Designing a small binder for a VapC family toxin

The target is a VapC family toxin from Acidobacteriota, or possibly one domain of it. It belongs to a type II toxin-antitoxin system.

Target sequence: MSVFVTDTHPALWFFGGKHGDLSPKALSAFQAAEAGNGFIYVPAVVLWEAAILERKGKIKLHGGFSRWAETLLKNSGFGIAPLEPAVIALAVGYNFNDDPFDKAIVATAAELSLPLITKDAAITGSNLIDICW

Starting binder, a 63-residue minibinder: MTRKEVKILLAVAKTSLQKAQGNIDILLAMGDGDDEEKWQEYLQDVSNFVKKAQKVLNEIKSN

Modelled complex:
Amino acid sequence: MSVFVTDTHPALWFFGGKHGDLSPKALSAFQAAEAGNGFIYVPAVVLWEAAILERKGKIKLHGGFSRWAETLLKNSGFGIAPLEPAVIALAVGYNFNDDPFDKAIVATAAELSLPLITKDAAITGSNLIDICW
Amino acid sequence: MTRKEVKILLAVAKTSLQKAQGNIDILLAMGDGDDEEKWQEYLQDVSNFVKKAQKVLNEIKSN
């Protein structure tokens, strides 16, 4: 099976039914994980960013953040990647932008040696990890 | 299959077993009450996470 790490917006688009915002490759990765034929790690900071966006009124999460996260994680194709000291140590050394959440997400993928599902140009241009888009 | 690929799949199996353990901990902490629907959901989720871990380990063994 294929294993990936997801960025925030691809996860929001998939679980929000906005499949047209995903590349064919990203959509295939999410659909395979959901069907039990793949796996996607959700970085803990991705969940935190989703909660912040909902609290700011920028997005609507089905049933609110807690119910949305619970429903996502009940599926055996997804799991949380924790924010451990090794990930933090790697993230603070990055210079590709000024966003600590982006740095933690990239560091999560790098520490796991897994490709990141993202369309972000700064992350892609950093060449720090393989990209799925 | 390379050792790197095996380790990735072992990490996935480990993650799934940890999710099963978390649900078991919740079930063991639940008292008698009116949460019968949640009780059945957690039991089903334990089964699903253990099955996921087994599927992953079977893929390792078959390669």
């Amino acid at each position: 099976m294929s294993v990936f790490v997801t960025d925030t917006h691809p996860a929001l688009w998939f679980f929000g039914g906005k499949h047209g915002d995903l590349s064919p490759k990203a959509l295939s990765a999410f659909q395979a994980a959901e069907a039990g034929n793949g796996f996607i790690y959700v970085p803990a900071v991705v969940l935190w960013e989703a909660a912040i966006l909902e609290r700011k009124g920028k997005i609507k999460l089905h049933g609110g953040f807690s119910r949305w996260a619970e429903t996502l994680l009940k599926n055996s194709g997804f799991g949380i990647a924790p924010l451990e000291p090794a990930v933090i140590a790697l993230a603070v050394g990055y210079n590709f932008n000024d966003d600590p959440f982006d740095k933690a997400i990239v560091a999560t993928a790098a520490e796991l040696s897994l490709p990141l599902i993202t369309k972000d140009a700064a992350i892609t241009g950093s060449n720090l990890i393989d990209i799925c888009w | 299959m390379t050792r790197k690929e095996v380790k990735i799949l072992l990490a996935v199996a480990k993650t799934s077993l940890q999710k099963a353990q978390g649900n078991i901990d919740i079930l063991l902490a639940m008292g008698d009450g009116d949460d019968e629907e949640k009780w059945q959901e957690y039991l089903q989720d334990v089964s699903n996470f253990v099955k996921k871990a087994q599927k992953v380990l079977n893929e390792i063994k078959s390669n």

The site on the target combines strand residues (Val3, Phe39, Tyr41, Phe78), a helical stretch (Glu70, Leu73, Lys74) and loops that include Met1, Gly36 to Gly38, Asn75 to Gly77 and Leu114. The binder lays two helices across this surface.

Every structure and outcome here is a prediction, with no experimental affinity data behind it. Each mutant is made from, and compared with, the best design so far, called the reference. Mutations are always in the binder.

1. True or false: the Lys19 to Phe mutant and the reference bind about equally? False: the mutant is predicted to bind far worse. Lys19, on the first helix, hydrogen bonds to the backbone of the target's Leu73, Asn75 and Phe78. A phenyl ring cannot donate such bonds, which may explain the loss, though the mutant has no reliable pose to inspect.

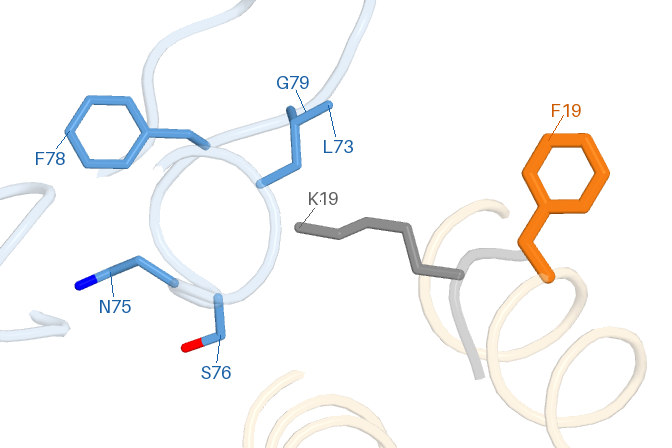
Lys19 to Phe, overlaid on the reference pose, with the old side chain in gray, the new one in orange and target residues, including Leu73, Asn75 and Phe78, in blue. Dashes in these pictures mark polar contacts in a single prediction; the text follows the consensus of the predictions, so the two can differ.

2. Do Lys4 to Ala, Leu9 to Ile and Lys19 to Asn together help, hinder or do neither? They are predicted to hinder binding severely. All lie on the first helix, where Lys4 only grazes the target's Ser113 and Leu9 brushes its Met1 and Val3. Asparagine may be too short to replace the lysine's backbone bonds, but with three mutations and an uncertain pose, none can be singled out.

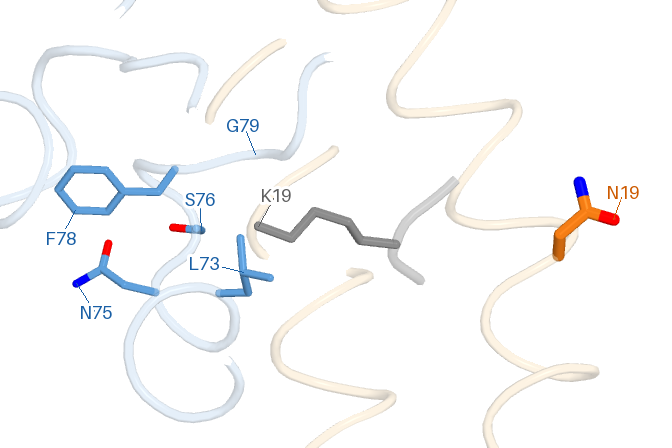
Lys19 to Asn, overlaid on the reference pose near the target's Leu73, Asn75 and Phe78.

3. Does Lys19 to Val strengthen, weaken or preserve binding? It weakens it greatly, by the computed estimate, and no dependable pose emerges. Valine is short, branched and nonpolar, so it presumably can neither reach the target backbone that lysine bonds to nor offer it a donor.

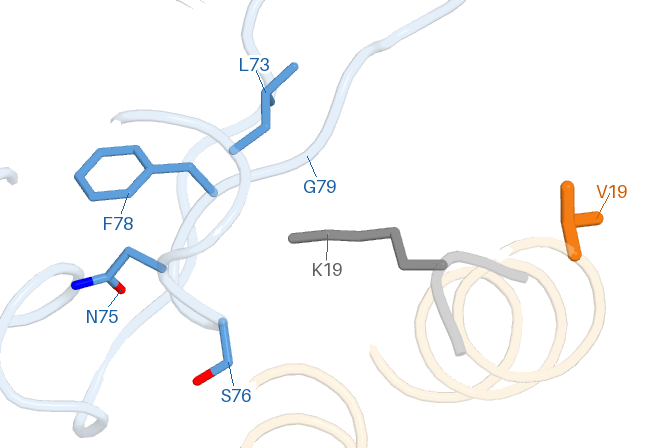
Lys19 to Val, overlaid on the reference pose beside the target's Leu73, Asn75 and Phe78.

4. Is it true that Val12 to Met leaves binding about the same? No, predicted binding is far worse. Val12, on the first helix, nestles against the target's Val3, Phe39 and Tyr41. Methionine is also hydrophobic but longer, so it may overfill a snug space. That remains an inference, because the mutant cannot be placed with confidence.

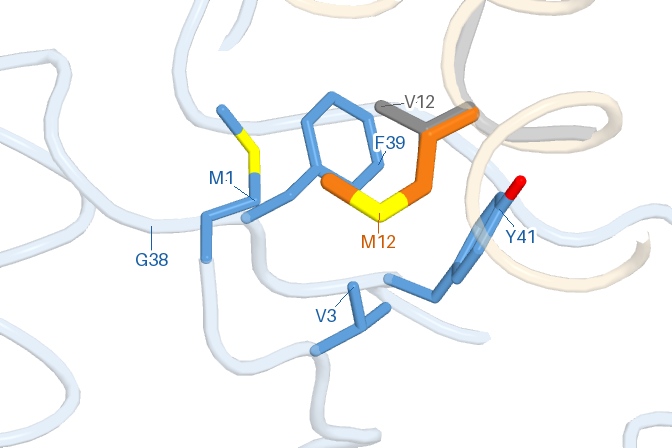
Val12 to Met, overlaid on the reference pose among the target's Val3, Phe39 and Tyr41.

5. What is the verdict on Gln21 to Glu: help, hindrance or neither? A help, according to the prediction, and this mutant becomes the reference. Position 21, on the first helix, gains a negative charge with little change in size. Neither residue makes lasting contact with the target, so the contacts do not explain the gain.

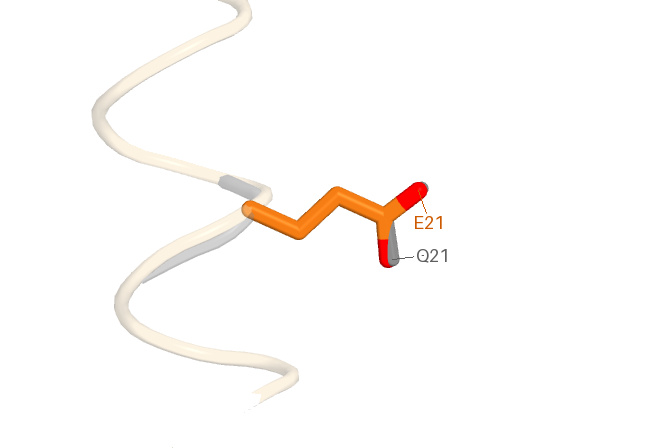
Gln21 to Glu, with no target residue close enough to draw.

6. Taken together, do Ala11 to Leu, Asn23 to Ser and Trp39 to Phe strengthen, weaken or preserve binding? They are predicted to strengthen it, and all three join the reference. On the first helix, Leu11 keeps the backbone hydrogen bond that alanine makes with the target's Tyr41 and also packs against that residue. Binder positions 23 and 39, on the first and second helices, have no steady target contact before or after. Extra hydrophobic packing is a plausible reason, but the leucine is never tested alone.

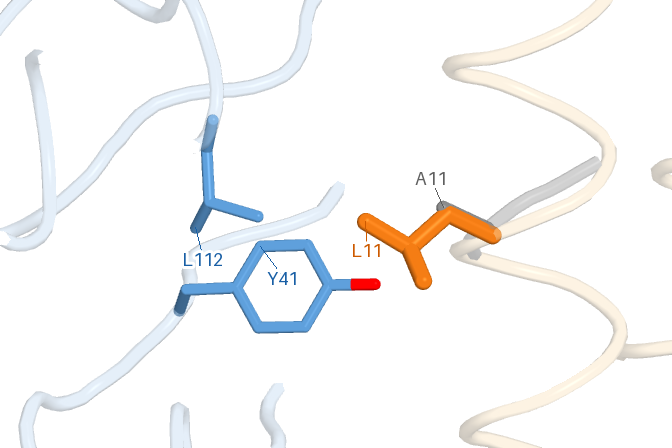
Ala11 to Leu, beside the target's Tyr41 and Leu112.

7. True or false: the Lys52 to Phe mutant binds about as well as the reference? False: it is predicted to bind better, and becomes the new reference. Lys52, on the second helix, rests against the target's Met1 and Ser76 and hydrogen bonds to the backbone of its Gly38. Phenylalanine gives up that bond, keeps the packing and extends it to the target's Gly36 and Phe39. A broad nonpolar ring seems to be worth more here than the polar contact.

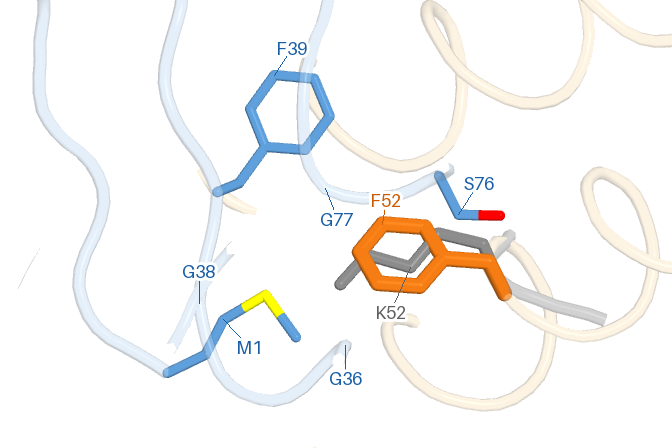
Lys52 to Phe, among the target's Met1, Gly36, Gly38, Phe39 and Ser76.

8. Is Lys61 to Ala a help, a hindrance or neither? Neither, really: predicted binding is about the same, and the reference stays. Position 61 lies near the end of the second helix and does not steadily touch the target with either side chain, so there is little at the interface to lose.

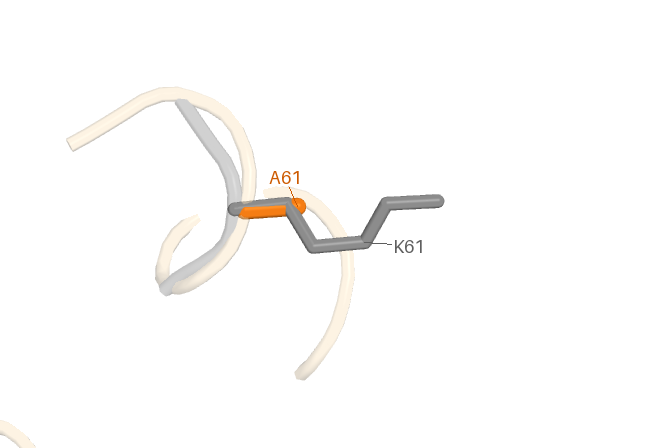
Lys61 to Ala, with no target residue near enough to show.

9. Should we expect Thr15 to Gly to strengthen, weaken or preserve binding? The prediction is that it weakens it. Thr15, on the first helix, lies against the target's Phe39 and Tyr41 and hydrogen bonds to the tyrosine. Glycine does neither, and the binder's Leu11 also loses its bond and packing with Tyr41. A new contact between binder Ile8 and target Leu112 apparently cannot compensate. Threonine may help seat this whole stretch of helix, which flexible glycine could also loosen.

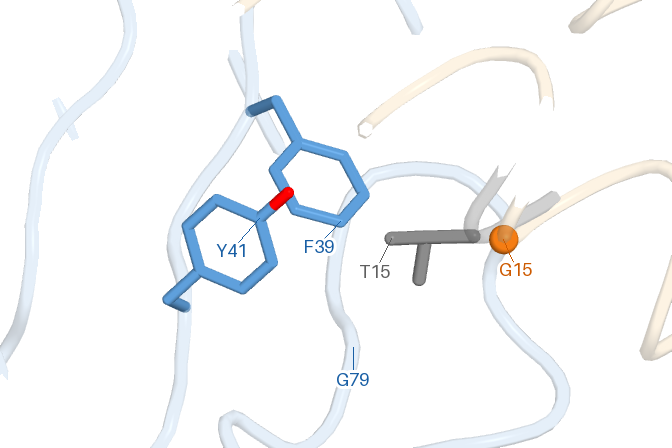
Thr15 to Gly, near the target's Phe39, Tyr41 and Gly79.

10. Suppose we claim that Lys19 to Pro makes little difference to binding. Does that hold? No, the modelled binding is far worse. The bonds to the backbone of the target's Leu73, Asn75 and Phe78 vanish, and proline makes no steady contact in their place. Elsewhere, binder Asp45 gains packing with target Lys74, and binder Phe52 with target Gly77. Proline can distort helices, but the missing donor is a likely cause that it shares with phenylalanine and valine.

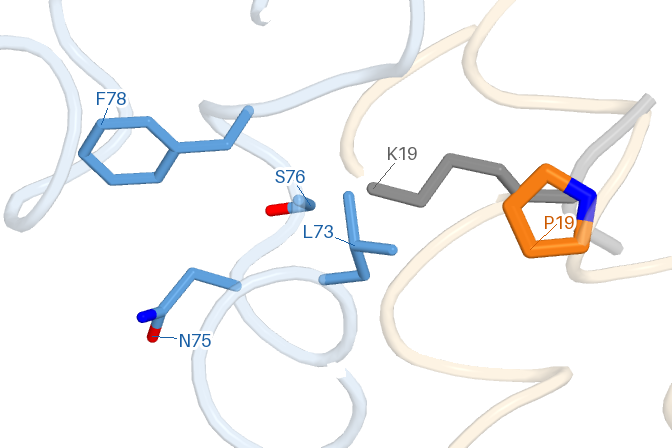
Lys19 to Pro, near the target's Leu73, Asn75, Ser76 and Phe78.

11. Does Ala13 to Ile help, hinder or do neither? Neither, by the prediction, so it is not carried forward. Although it sits next to Val12 on the first helix, position 13 makes no lasting target contact as alanine or isoleucine. The added hydrophobic bulk seems to have nothing on the target to cover.

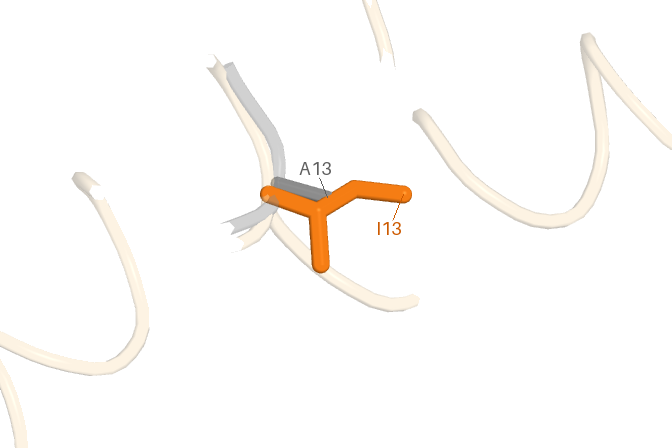
Ala13 to Ile, with no target residue within drawing range.

12. What is the best estimate for Asp45 to Gly: stronger, weaker or preserved binding? Preserved, in the computed comparison, and the reference is unchanged. Asp45, on the second helix, forms a salt bridge with the target's Lys74, and glycine loses that contact entirely. The bridge appears dispensable, perhaps because water competes well for charged groups at a protein's surface.

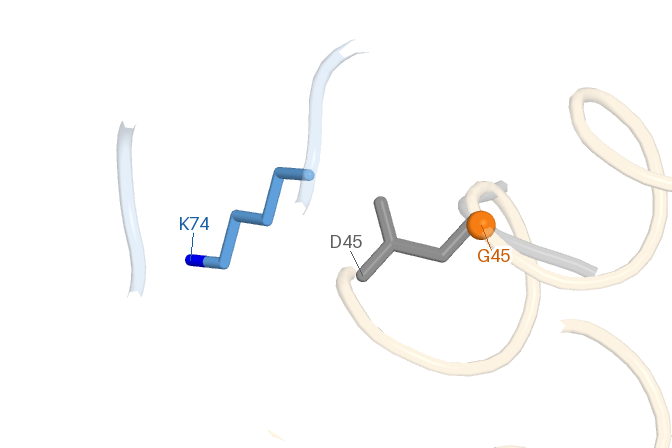
Asp45 to Gly, shown with the target's Lys74.

13. True or false: the Lys19 to Leu mutant and the reference are about evenly matched? False: the mutant is expected to bind far worse. Leucine only skims the target's Phe78 and replaces none of the backbone hydrogen bonds. It can mimic part of lysine's hydrocarbon stem, which suggests that the charged tip is what this spot needs.

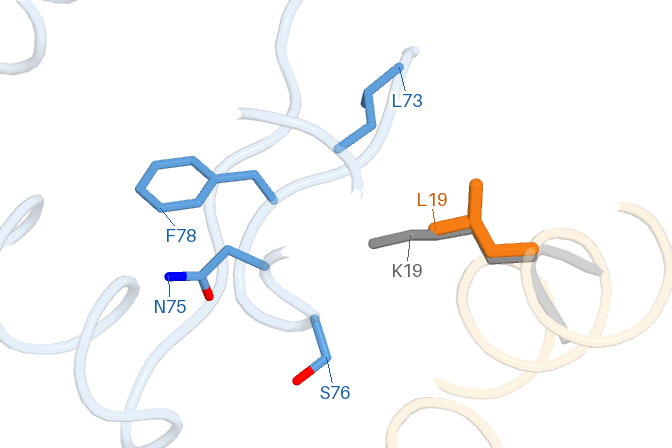
Lys19 to Leu, beside the target's Leu73, Asn75, Ser76 and Phe78.

14. How does Lys4 to Gln fare: help, hindrance or neither? Neither, as predicted binding hardly moves, and the reference stands. At the start of the first helix, both side chains make only glancing contact with the target's Ser113. The positive charge seems unimportant at this edge of the site.

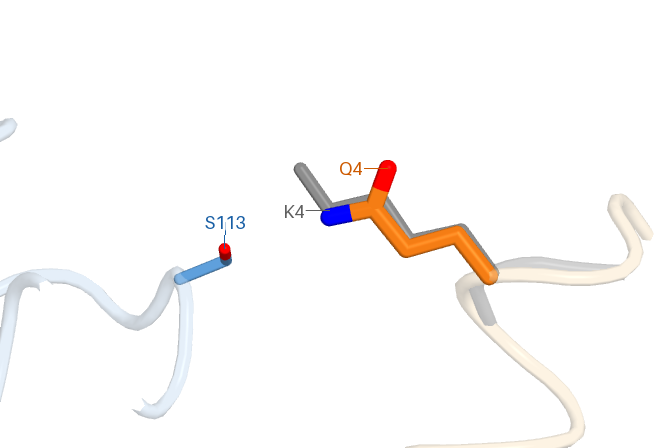
Lys4 to Gln, next to the target's Ser113.

15. Would Lys19 to Arg strengthen, weaken or preserve binding? It weakens it in the prediction, though less drastically than the other replacements here. Arginine keeps the positive charge and the bonds to the backbone of the target's Leu73 and Phe78, and it packs against Leu73, but the bond to Asn75 is gone. Its broad, flat tip probably fits this cluster of backbone oxygens less well than lysine's compact amino group. The reference keeps Lys19.

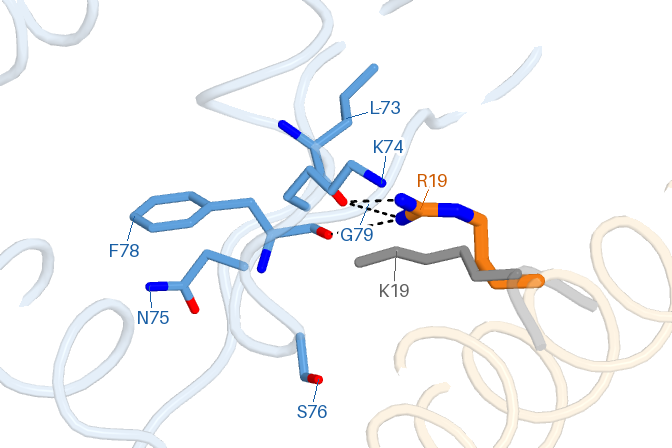
Lys19 to Arg, with the target's Leu73, Lys74, Asn75, Ser76, Phe78 and Gly79.

16. Is it true that the Lys38 to Glu mutant binds about as well as the reference? True: the two are predicted to be about equal, and the reference stays. Lys38, on the second helix, forms a salt bridge with the target's Glu70 in the starting design, but only brushes it in the reference. Glutamate loses even that touch, while binder Asp45 gains packing with target Lys74. The charge reversal is probably tolerated because the pairing is already loose.

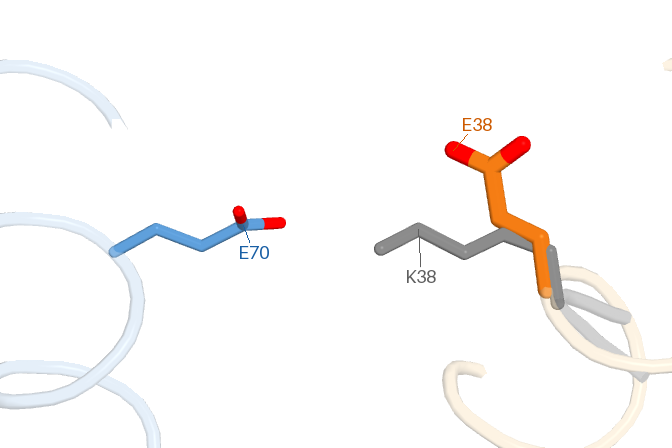
Lys38 to Glu, shown with the target's Glu70.

The best design overall is mutant 7, which carries Ala11 to Leu, Gln21 to Glu, Asn23 to Ser, Trp39 to Phe and Lys52 to Phe. It is predicted to bind far better than the starting design, with a confidently modelled interface.

Final binder: MTRKEVKILLLVAKTSLQKAEGSIDILLAMGDGDDEEKFQEYLQDVSNFVKFAQKVLNEIKSN

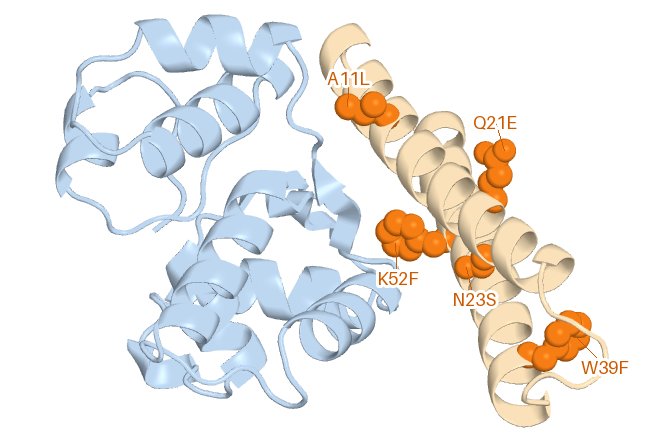
The final complex, with the target in pale blue, the binder in pale orange and side chains that differ from the start as orange spheres.

So what does this target want? Above all, the predictions favor lysine at binder position 19, donating hydrogen bonds to the backbone of the target's Leu73, Asn75 and Phe78. Nonpolar residues and proline there are very costly, and even arginine falls short.

Along the target's strands, the predictions favor closely fitted packing: a compact valine at binder position 12, and at 15 a threonine that both packs and hydrogen bonds with target Tyr41. Avoid methionine at 12 and glycine at 15. Leu11 adds packing on the same tyrosine, though its own benefit is unproven.

On the second helix, they favor phenylalanine over lysine at 52, covering the target's Met1, Gly36, Phe39 and Ser76. The binder's Ile8, Phe49 and Val56 supply further packing, and its Lys55 and Glu59 hydrogen bond to target loops, but none of these is tested by mutation. Glu21 is favored for reasons the contacts do not reveal. The charges at binder positions 4, 38, 45 and 61, and extra bulk at 13, matter little to predicted binding.